# Minibinder variants against the PtsGHI operon antiterminator

The target is the PtsGHI operon antiterminator from Eubacteriales, possibly a single domain of it.

Target sequence: MYCVKKVLNNNAVLAVDLRRKEEVIFLGKGVGFNKKVNQPFEDPKSVKKYHLQKETSKGPSDKLISAVDPVYLEIANDIIRLSEEKFKAVDTNILLPLADHIAFSIVRMNSRMDLSNPFSEDIRLLFEEEYAIAKKGREIIRERTGYSIPDDEVSYITLYIHSALSDTQVSQSLKIPVIIRESIERIEKECGVRIDMGSFAYNRLLYHIKCMMARVHNNEKLNSDMIEFTKEKCAYAFEVAGEICEKLSRELGEPFTEKEVSYLALHIERIRSA

Starting binder: MEREERERAREEARELQGALYEIYDRAMKIILGLLASGKEDKDVLLELFDEVKRAYFRVKRAIVRLEEELE

Predicted starting complex, target first:
């Protein structure tokens, strides 16, 4: 049983769950039609609902909802629903931060202020499925607002989607491309080569590290003899790979196997020998 | 409070939201730039990213509350 707190528009209603005493937002076509403040209603079941989290002990979250034009809540809801079609579990707590970010993107465009995201290419390559959804989000934004957000904004939306897949904040999603760039810079330094962003070599390293971090278990047949050969004949590359993997392991909370280290070492050795 | 004074205060509160966006945007650009440089402690910068975002939302809530009291 819910009670209407505010009708945001025909498609958005802020309500209170009377049993839990929690604020809930309902998003769906027509959910606000003919509803009035303080009106009781039952769960419509067919409409997406979002339980709002208290930010601090000092303030209700309904104040922040009032600051976001409901159109951006609807857009964020559409992006979340697209994500739910693709991924099994999506943390819907990104609704408000994502909606606020999208609104902010429009403000930047109106002010001729560019968002610069120096990690945009890394994000596109690392989070391909999330990026595809974010591109659909660009079309939804264009249809509802008339603005077509640039690629740097698409990459930021990608981070929000990715953060929702693992119960983390956007800052933690940024950690992945930062670590990979640091790893590639370490390889550049140790090999005395330049690995330009967007080059074939850069993208190949980035994709390999991505697969390692996703723990893609390969049926590859790198046996113990091949691992020991790598350690003996590519000792420097193995040491560099080991240090990179140790750093990645600390950030991910899981160790990498000698097989995984050996594969990275072989890639580093090819770069060194080129 | 006089009606004219209330209306001016409401307009100033709206302008404060714009100013808040600008401060937030500049802070985030600095943090992202430092992360990209690779010369600074990334854990500190990511914590600052979160702190700036939390501060942004906290101030935004206060401004929204102020606007509602002025209506």
């Amino acid at each position: 049983m819910y009670c209407v707190k505010k009708v945001l528009n025909n498609n958005a209603v802020l309500a209170v769950d009377l049993r839990r005493k929690e604020e809930v937002i309902f998003l769906g076509k027509g959910v606000g039609f003919n509803k009035k403040v303080n009106q009781p209603f039952e769960d419509p079941k067919s409409v997406k609902k979002y339980h709002l989290q208290k930010e601090t002990s000092k303030g209700p979250s309904d104040k922040l909802i009032s600051a976001v034009d409901p159109v951006y809540l609807e857009i964020a809801n559409d992006i979340i629903r697209l994500s739910e079609e693709k991924f099994k579990a999506v943390d819907t707590n990104i609704l408000l931060p994502l909606a606020d970010h999208i609104a902010f993107s429009i403000v930047r465009m109106n002010s001729r202020m560019d968002l610069s995201n120096p990690f945009s290419e890394d994000i596109r390559l690392l989070f391909e499925e999330e990026y595809a959804i974010a591109k659909k989000g660009r079309e939804i934004i264009r249809e509802r607002t008339g603005y077509s957000i640039p690629d740097d904004e698409v990459s930021y939306i990608t981070l929000y989607i990715h953060s929702a897949l693992s119960d983390t904040q956007v800052s933690q999603s940024l950690k992945i491309p930062v670590i990979i760039r640091e790893s590639i810079e370490r390889i550049e330094k140790e090999c005395g080569v330049r690995i330009d962003m967007g080059s074939f070599a850069y993208n190949r390293l980035l994709y390999h590290i991505k697969c390692m971090m996703a723990r893609v278990h390969n049926n590859e047949k790198l046996n113990s003899d091949m691992i020991e050969f790598t350690k003996e004949k590519c000792a420097y590359a193995f040491e560099v790979a080991g240090e990179i993997c140790e750093k990645l392991s600390r950030e991910l909370g899981e160790p990498f196997t000698e097989k995984e280290v050996s594969y990275l070492a072989l890639h580093i050795e090819r770069i060194r020998s080129a | 409070m006089e009606r004219e004074e209330r209306e001016r205060a409401r307009e100033e509160a709206r302008e404060l939201q714009g100013a808040l966006y600008e401060i937030y945007d500049r802070a985030m650009k600095i943090i992202l730039g430092l992360l990209a440089s690779g010369k600074e402690d990334k854990d500190v910068l990511l914590e600052l990213f979160d702190e700036v975002k939390r501060a942004y939302f906290r101030v935004k809530r206060a401004i929204v509350r102020l606007e509602e009291e002025l209506e």

All structures and binding outcomes here come from computation, and none has been measured.

## Leu46Arg

Leu46Arg sharply decreases predicted affinity. In the binder's second helix, Leu46 packs against target Ser171 and Lys175, whereas the arginine variant yields no reliable pose. A long cation probably suits this spot poorly, beside a positively charged lysine. The starting design remains the current lead.

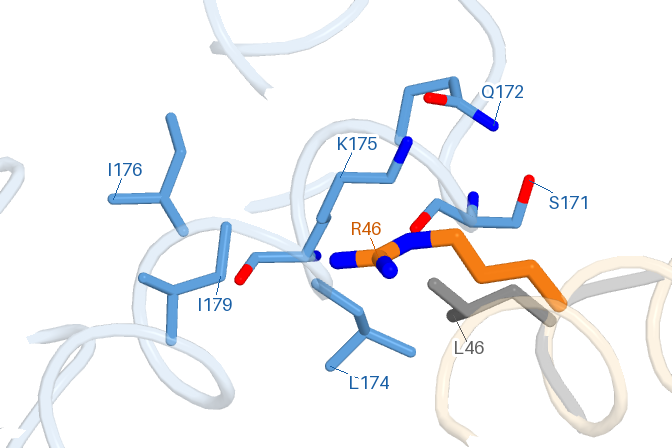
Leu46Arg laid onto the earlier pose near target Ser171 and Lys175, with the old side chain gray, the new one orange and target residues blue. In every panel, a dashed line is a polar contact in that particular model; the description keeps to bonds found in a majority of the models.

## Leu35Glu

Leu35Glu ranks far below the current lead and is dropped. Leu35, in the binder's first helix, rests on target Phe119 and Val178. With glutamate the binder cannot be placed confidently, plausibly because these hydrophobic neighbors offer nothing to offset the cost of burying a carboxylate.

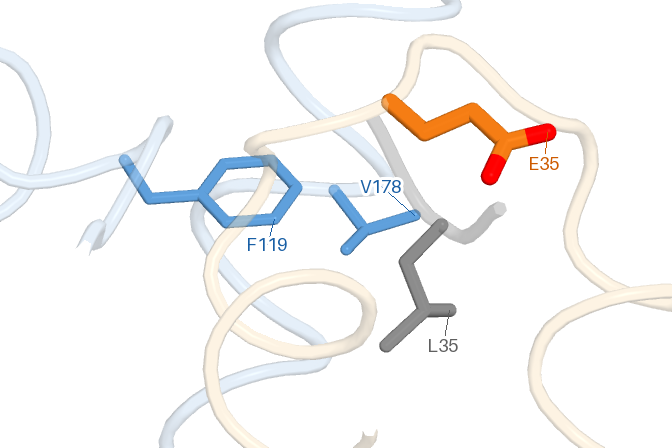
Leu35Glu laid onto the earlier pose, with target Phe119 and Val178.

## Asp25Leu

Asp25Leu is greatly inferior by the score, so aspartate stays. From the first helix, binder Asp25 forms a salt bridge with target Arg108. Leucine cannot supply that countercharge, which may explain why no dependable pose emerges.

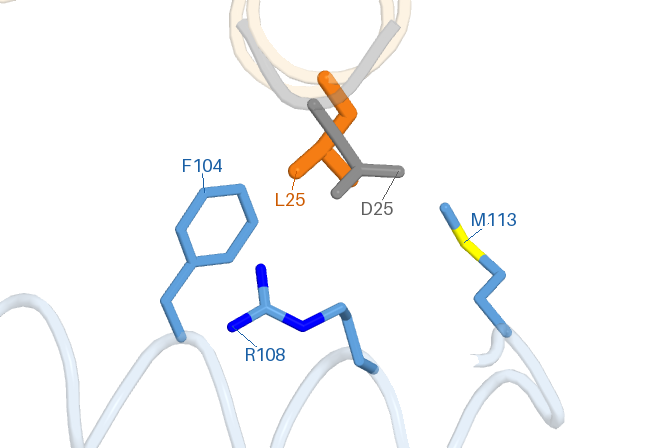
Asp25Leu laid onto the earlier pose, with target Phe104, Arg108 and Met113.

## Arg54Lys

Arg54Lys ranks higher and becomes the current lead. Neither side chain at this second-helix position touches the target consistently, and the charge is unchanged. Elsewhere, binder Arg61 gains a hydrogen bond to the backbone of the target's own Lys54. Any benefit seems indirect, as contacts at the mutated site do not explain it.

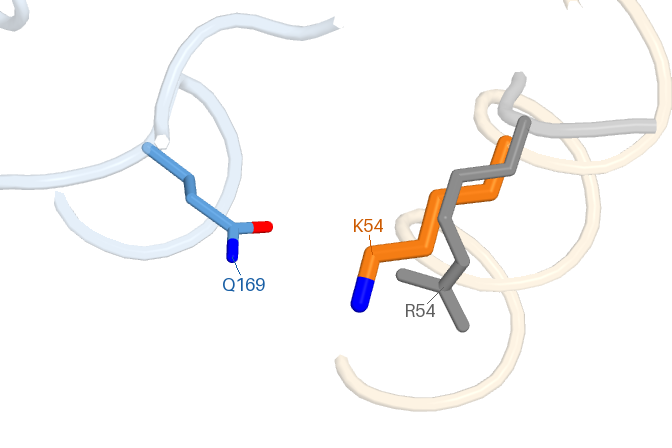
Arg54Lys, with target Gln169.

## Asp50Ser

Predicted affinity decreases with Asp50Ser, which is set aside. Binder Asp50, in the second helix, hydrogen-bonds to target Ser171. The variant adopts a different pose, where serine only grazes target Phe229. The shorter, neutral side chain may be unable to maintain the bond that helps position this helix.

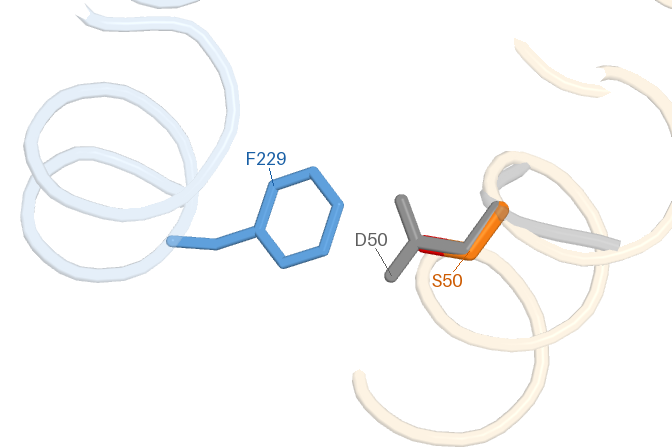
Asp50Ser near target Phe229, with the old binder laid onto the new pose.

## Leu46Thr

Leu46Thr ranks much lower, and leucine is retained. In the current lead, binder Leu46 lies against target Leu174 and Lys175; with threonine, the pose is uncertain. Threonine is smaller, partly polar and less favorable in helices. Together with the arginine result, this suggests a need for a nonpolar side chain of leucine's reach.

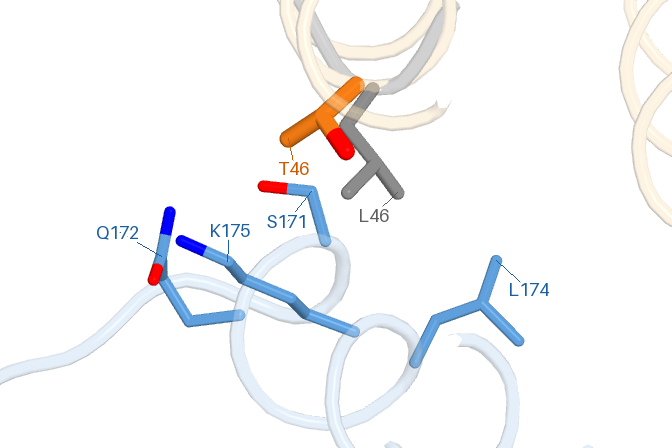
Leu46Thr laid onto the earlier pose, with target Ser171, Leu174 and Lys175.

## Lys60Trp

Lys60Trp brings a large decrease in predicted affinity and is not kept. Binder Lys60, in the second helix, packs on target Leu64 and forms a salt bridge with target Asp100. Tryptophan gives no trustworthy pose. It likely fits poorly because it replaces a flexible, charged chain with a bulky, neutral ring system.

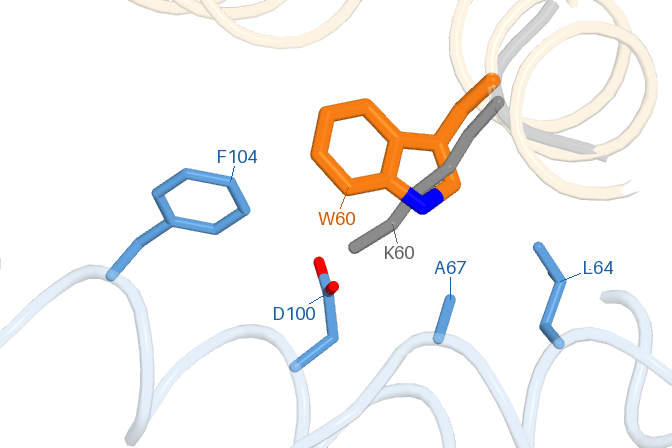
Lys60Trp laid onto the earlier pose, with target Leu64, Asp100 and Phe104.

## Lys42Phe

By the score, Lys42Phe is far inferior to the current lead, which stands. In the second helix, binder Lys42 packs on target Val178 and Glu182 and forms salt bridges with Glu182 and Glu251, though it also approaches the like-charged Lys247. The phenylalanine variant has no convincing placement. Pairing with the acids apparently matters more than relieving that repulsion.

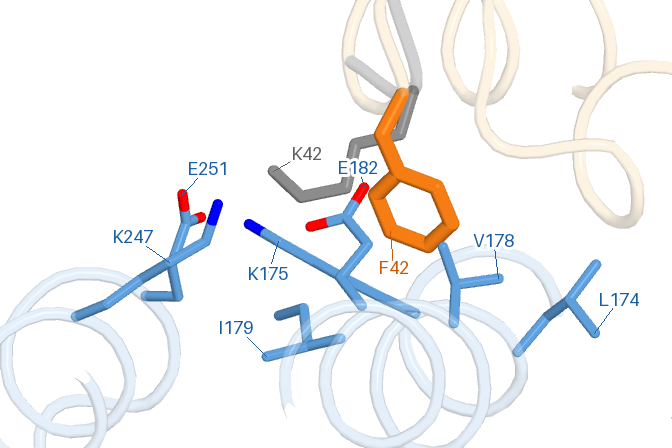
Lys42Phe laid onto the earlier pose, with target Val178, Glu182, Lys247 and Glu251.

## Lys60Phe

Lys60Phe ranks lower, so lysine stays. The pose shifts, and phenylalanine makes no lasting contact to replace lysine's hold on target Leu64 and Asp100. Binder Tyr21 and Asp25 also lose their hydrogen bond and salt bridge, respectively, to target Arg108, while binder Lys42 moves away from target Lys247. Both aromatic mutations at position 60 remove the positive charge, a plausible shared cause of their decline.

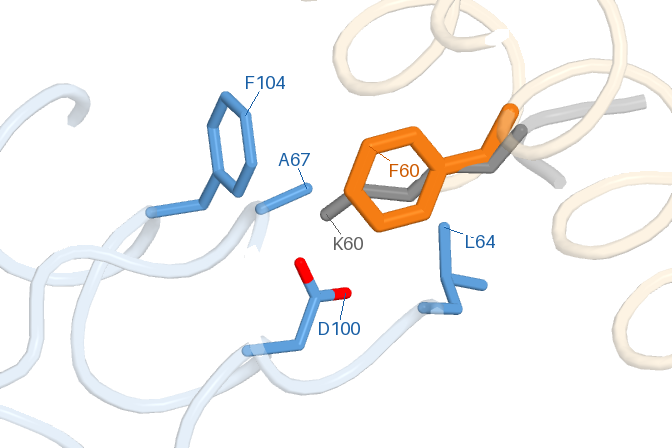
Lys60Phe, with target Leu64, Asp100 and Phe104.

## Asp50Asn

Asp50Asn is inferior by the score and is discarded. The binder again takes a different pose, with asparagine packing on target Phe229 instead of bonding to Ser171. Asparagine nearly matches aspartate in size, so this result and the serine one point to the carboxylate, a strong hydrogen-bond acceptor, as the useful feature.

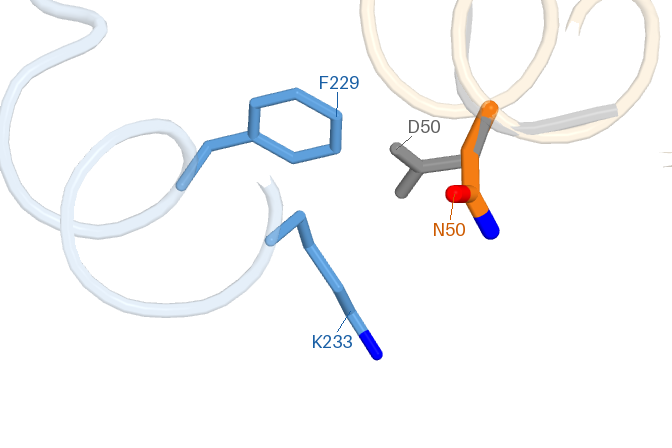
Asp50Asn near target Phe229 and Lys233, with the old binder laid onto the new pose.

## Tyr21Arg

Tyr21Arg increases predicted affinity and joins Arg54Lys in the current lead. In the first helix, binder Tyr21 packs on target Phe104 and Arg108 and hydrogen-bonds to the latter. Arginine keeps the Phe104 packing and adds a salt bridge to target Asp100. That pairing seems to outweigh both the like charge near Arg108 and the loss of binder Lys29's hydrogen bond to the target Asp114 backbone.

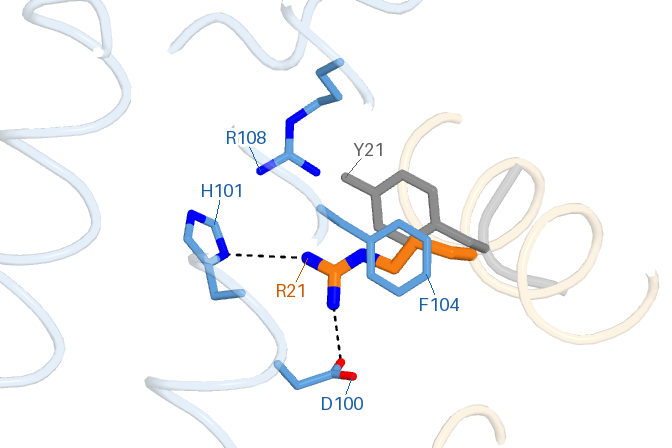
Tyr21Arg, with target Asp100, His101, Phe104 and Arg108.

## Glu22Leu

Glu22Leu leaves predicted affinity essentially unchanged and is not carried forward. Binder Glu22, in the first helix, has no persistent target contact, while leucine packs on target Met113. The two nonpolar side chains are compatible, but the added contact brings no evident benefit.

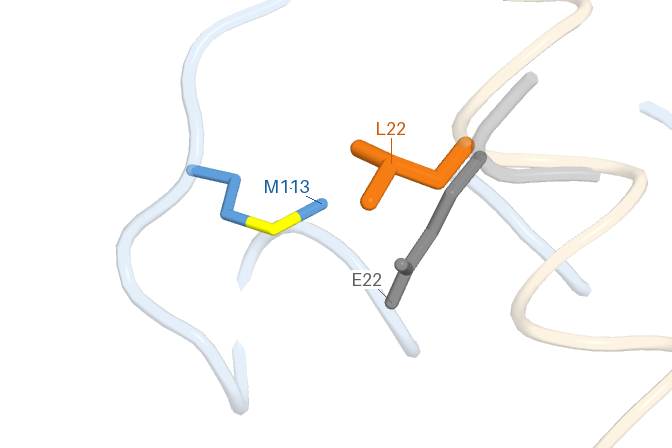
Glu22Leu, with target Met113.

## Lys53Trp

Lys53Trp is superior by the score and enters the current lead. At this stage binder Lys53, in the second helix, only brushes target Val170. Tryptophan packs against target Lys58, Pro97, Tyr160 and Val170 and hydrogen-bonds to the Lys58 backbone. Its broad ring and NH donor appear to fill an underused site.

Elsewhere, binder Asp25 gains packing on target Leu115, binder Lys39 packs on target Glu185, and the binder Ala36 backbone bonds to target Arg181. Binder Leu32 loses target Leu174, and binder Lys42 withdraws from target Ile179 and Lys247.

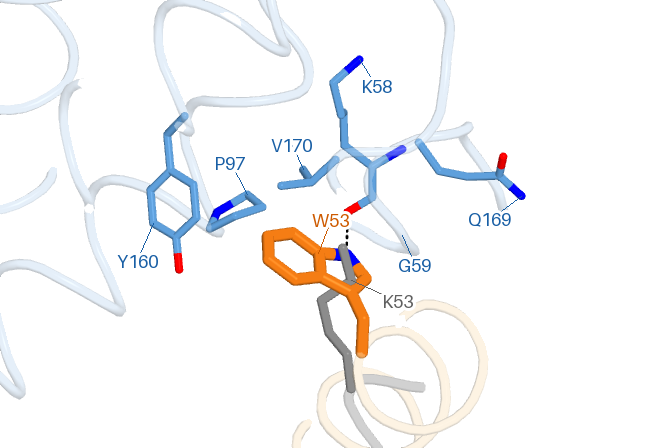
Lys53Trp, with target Lys58, Pro97, Tyr160 and Val170.

## Leu32Ser

Predicted affinity decreases steeply with Leu32Ser, and the current lead holds. Binder Leu32, in the first helix, sits against target Pro118, Phe119 and Tyr156. In the shifted pose, serine touches target Met226 instead, and binder Ala36, Lys39 and Leu46 lose their respective contacts with target Arg181, Glu185 and Ser171. A small hydroxyl side chain probably cannot anchor the helix on this ring-rich patch.

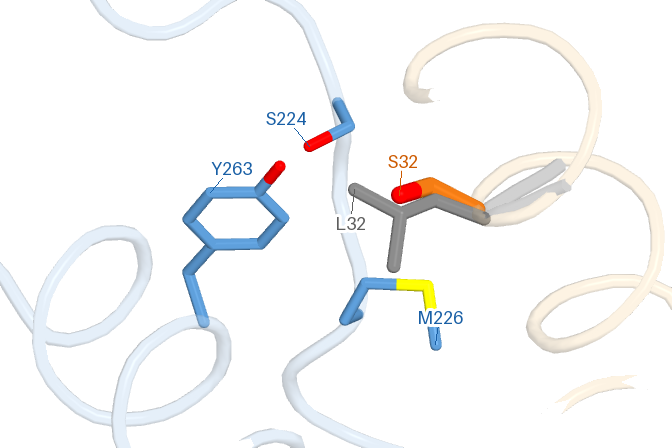
Leu32Ser near target Met226, with the old binder laid onto the new pose.

## Trp53Gln

Trp53Gln ranks lower, leaving tryptophan in place. Glutamine makes only glancing contact with target Tyr160 and Val170, giving up the Pro97 and Lys58 packing and the backbone hydrogen bond. Binder Ala36, Lys39 and Arg58 lose their links to target Arg181, Glu185 and Glu55. Binder Leu32 regains target Leu174, and binder Lys42 returns to target Glu251 and the like-charged Lys247. Like lysine, glutamine seems too slender to fill the site.

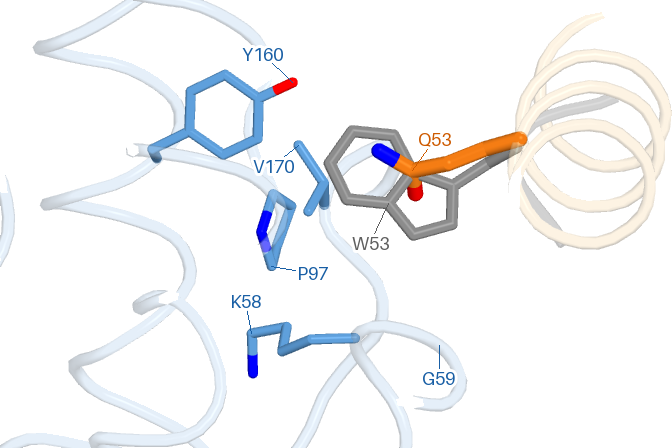
Trp53Gln, with target Lys58, Pro97, Tyr160 and Val170.

## Glu68Asp

Glu68Asp ranks about level with the current lead and is not adopted. Late in the second helix, binder Glu68 only skims target Ser66, and the shorter aspartate has no stable contact. That marginal interaction appears to contribute little.

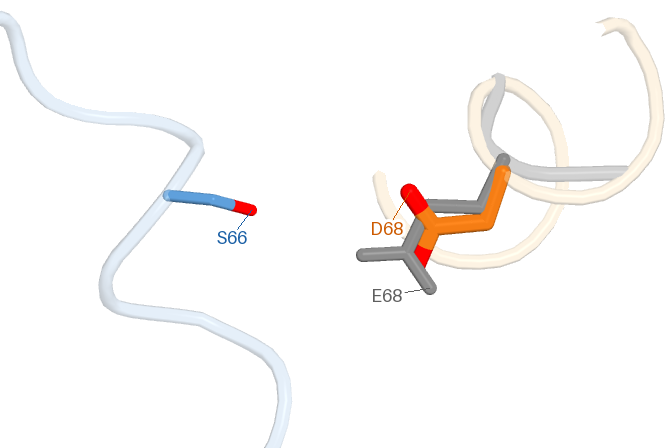
Glu68Asp, with target Ser66.

## The final design

The best design is Tyr21Arg + Lys53Trp + Arg54Lys. It ranks far higher than the start, and its interface is predicted with confidence.

Final binder: MEREERERAREEARELQGALREIYDRAMKIILGLLASGKEDKDVLLELFDEVWKAYFRVKRAIVRLEEELE

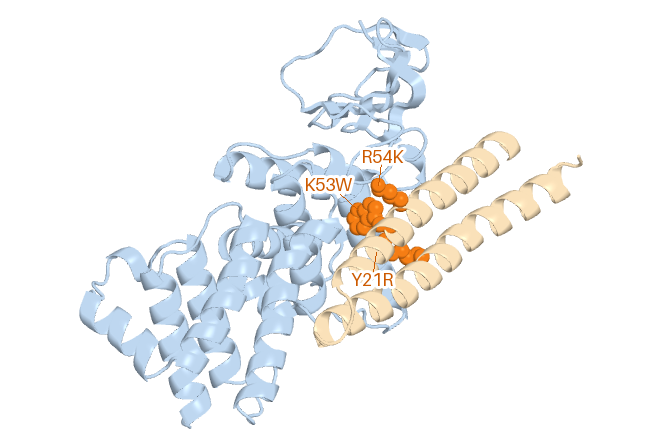
The final complex, with the target pale blue, the binder pale orange and the side chains that differ from the start as orange spheres.

## What this target wants from a binder

The predictions favor hydrophobic anchors at binder positions 32, 35 and 46: leucines against the target's Pro118/Phe119/Tyr156, Phe119/Val178 and Ser171/Lys175 surfaces, respectively. At position 53 they favor tryptophan, which packs among target Pro97, Tyr160 and Val170 while bonding to the Lys58 backbone. Binder Phe49, Tyr56 and Phe57 add further modelled packing, though none is tested by mutation.

Around these anchors, the models prefer matched charges and hydrogen bonds. Binder Arg21 and Lys60 both pair with target Asp100, binder Asp25 with target Arg108, and binder Lys42 with target Glu182. Binder Asp50 offers a carboxylate to target Ser171. Lysine is favored over arginine at position 54 for no clear reason, while the changes tried at 22 and 68 make little difference.

The predictions argue against polar or charged replacements for the leucine anchors, hydrophobic replacements for the salt-bridging residues at 25, 42 and 60, neutral substitutes for Asp50, and slender side chains at 53.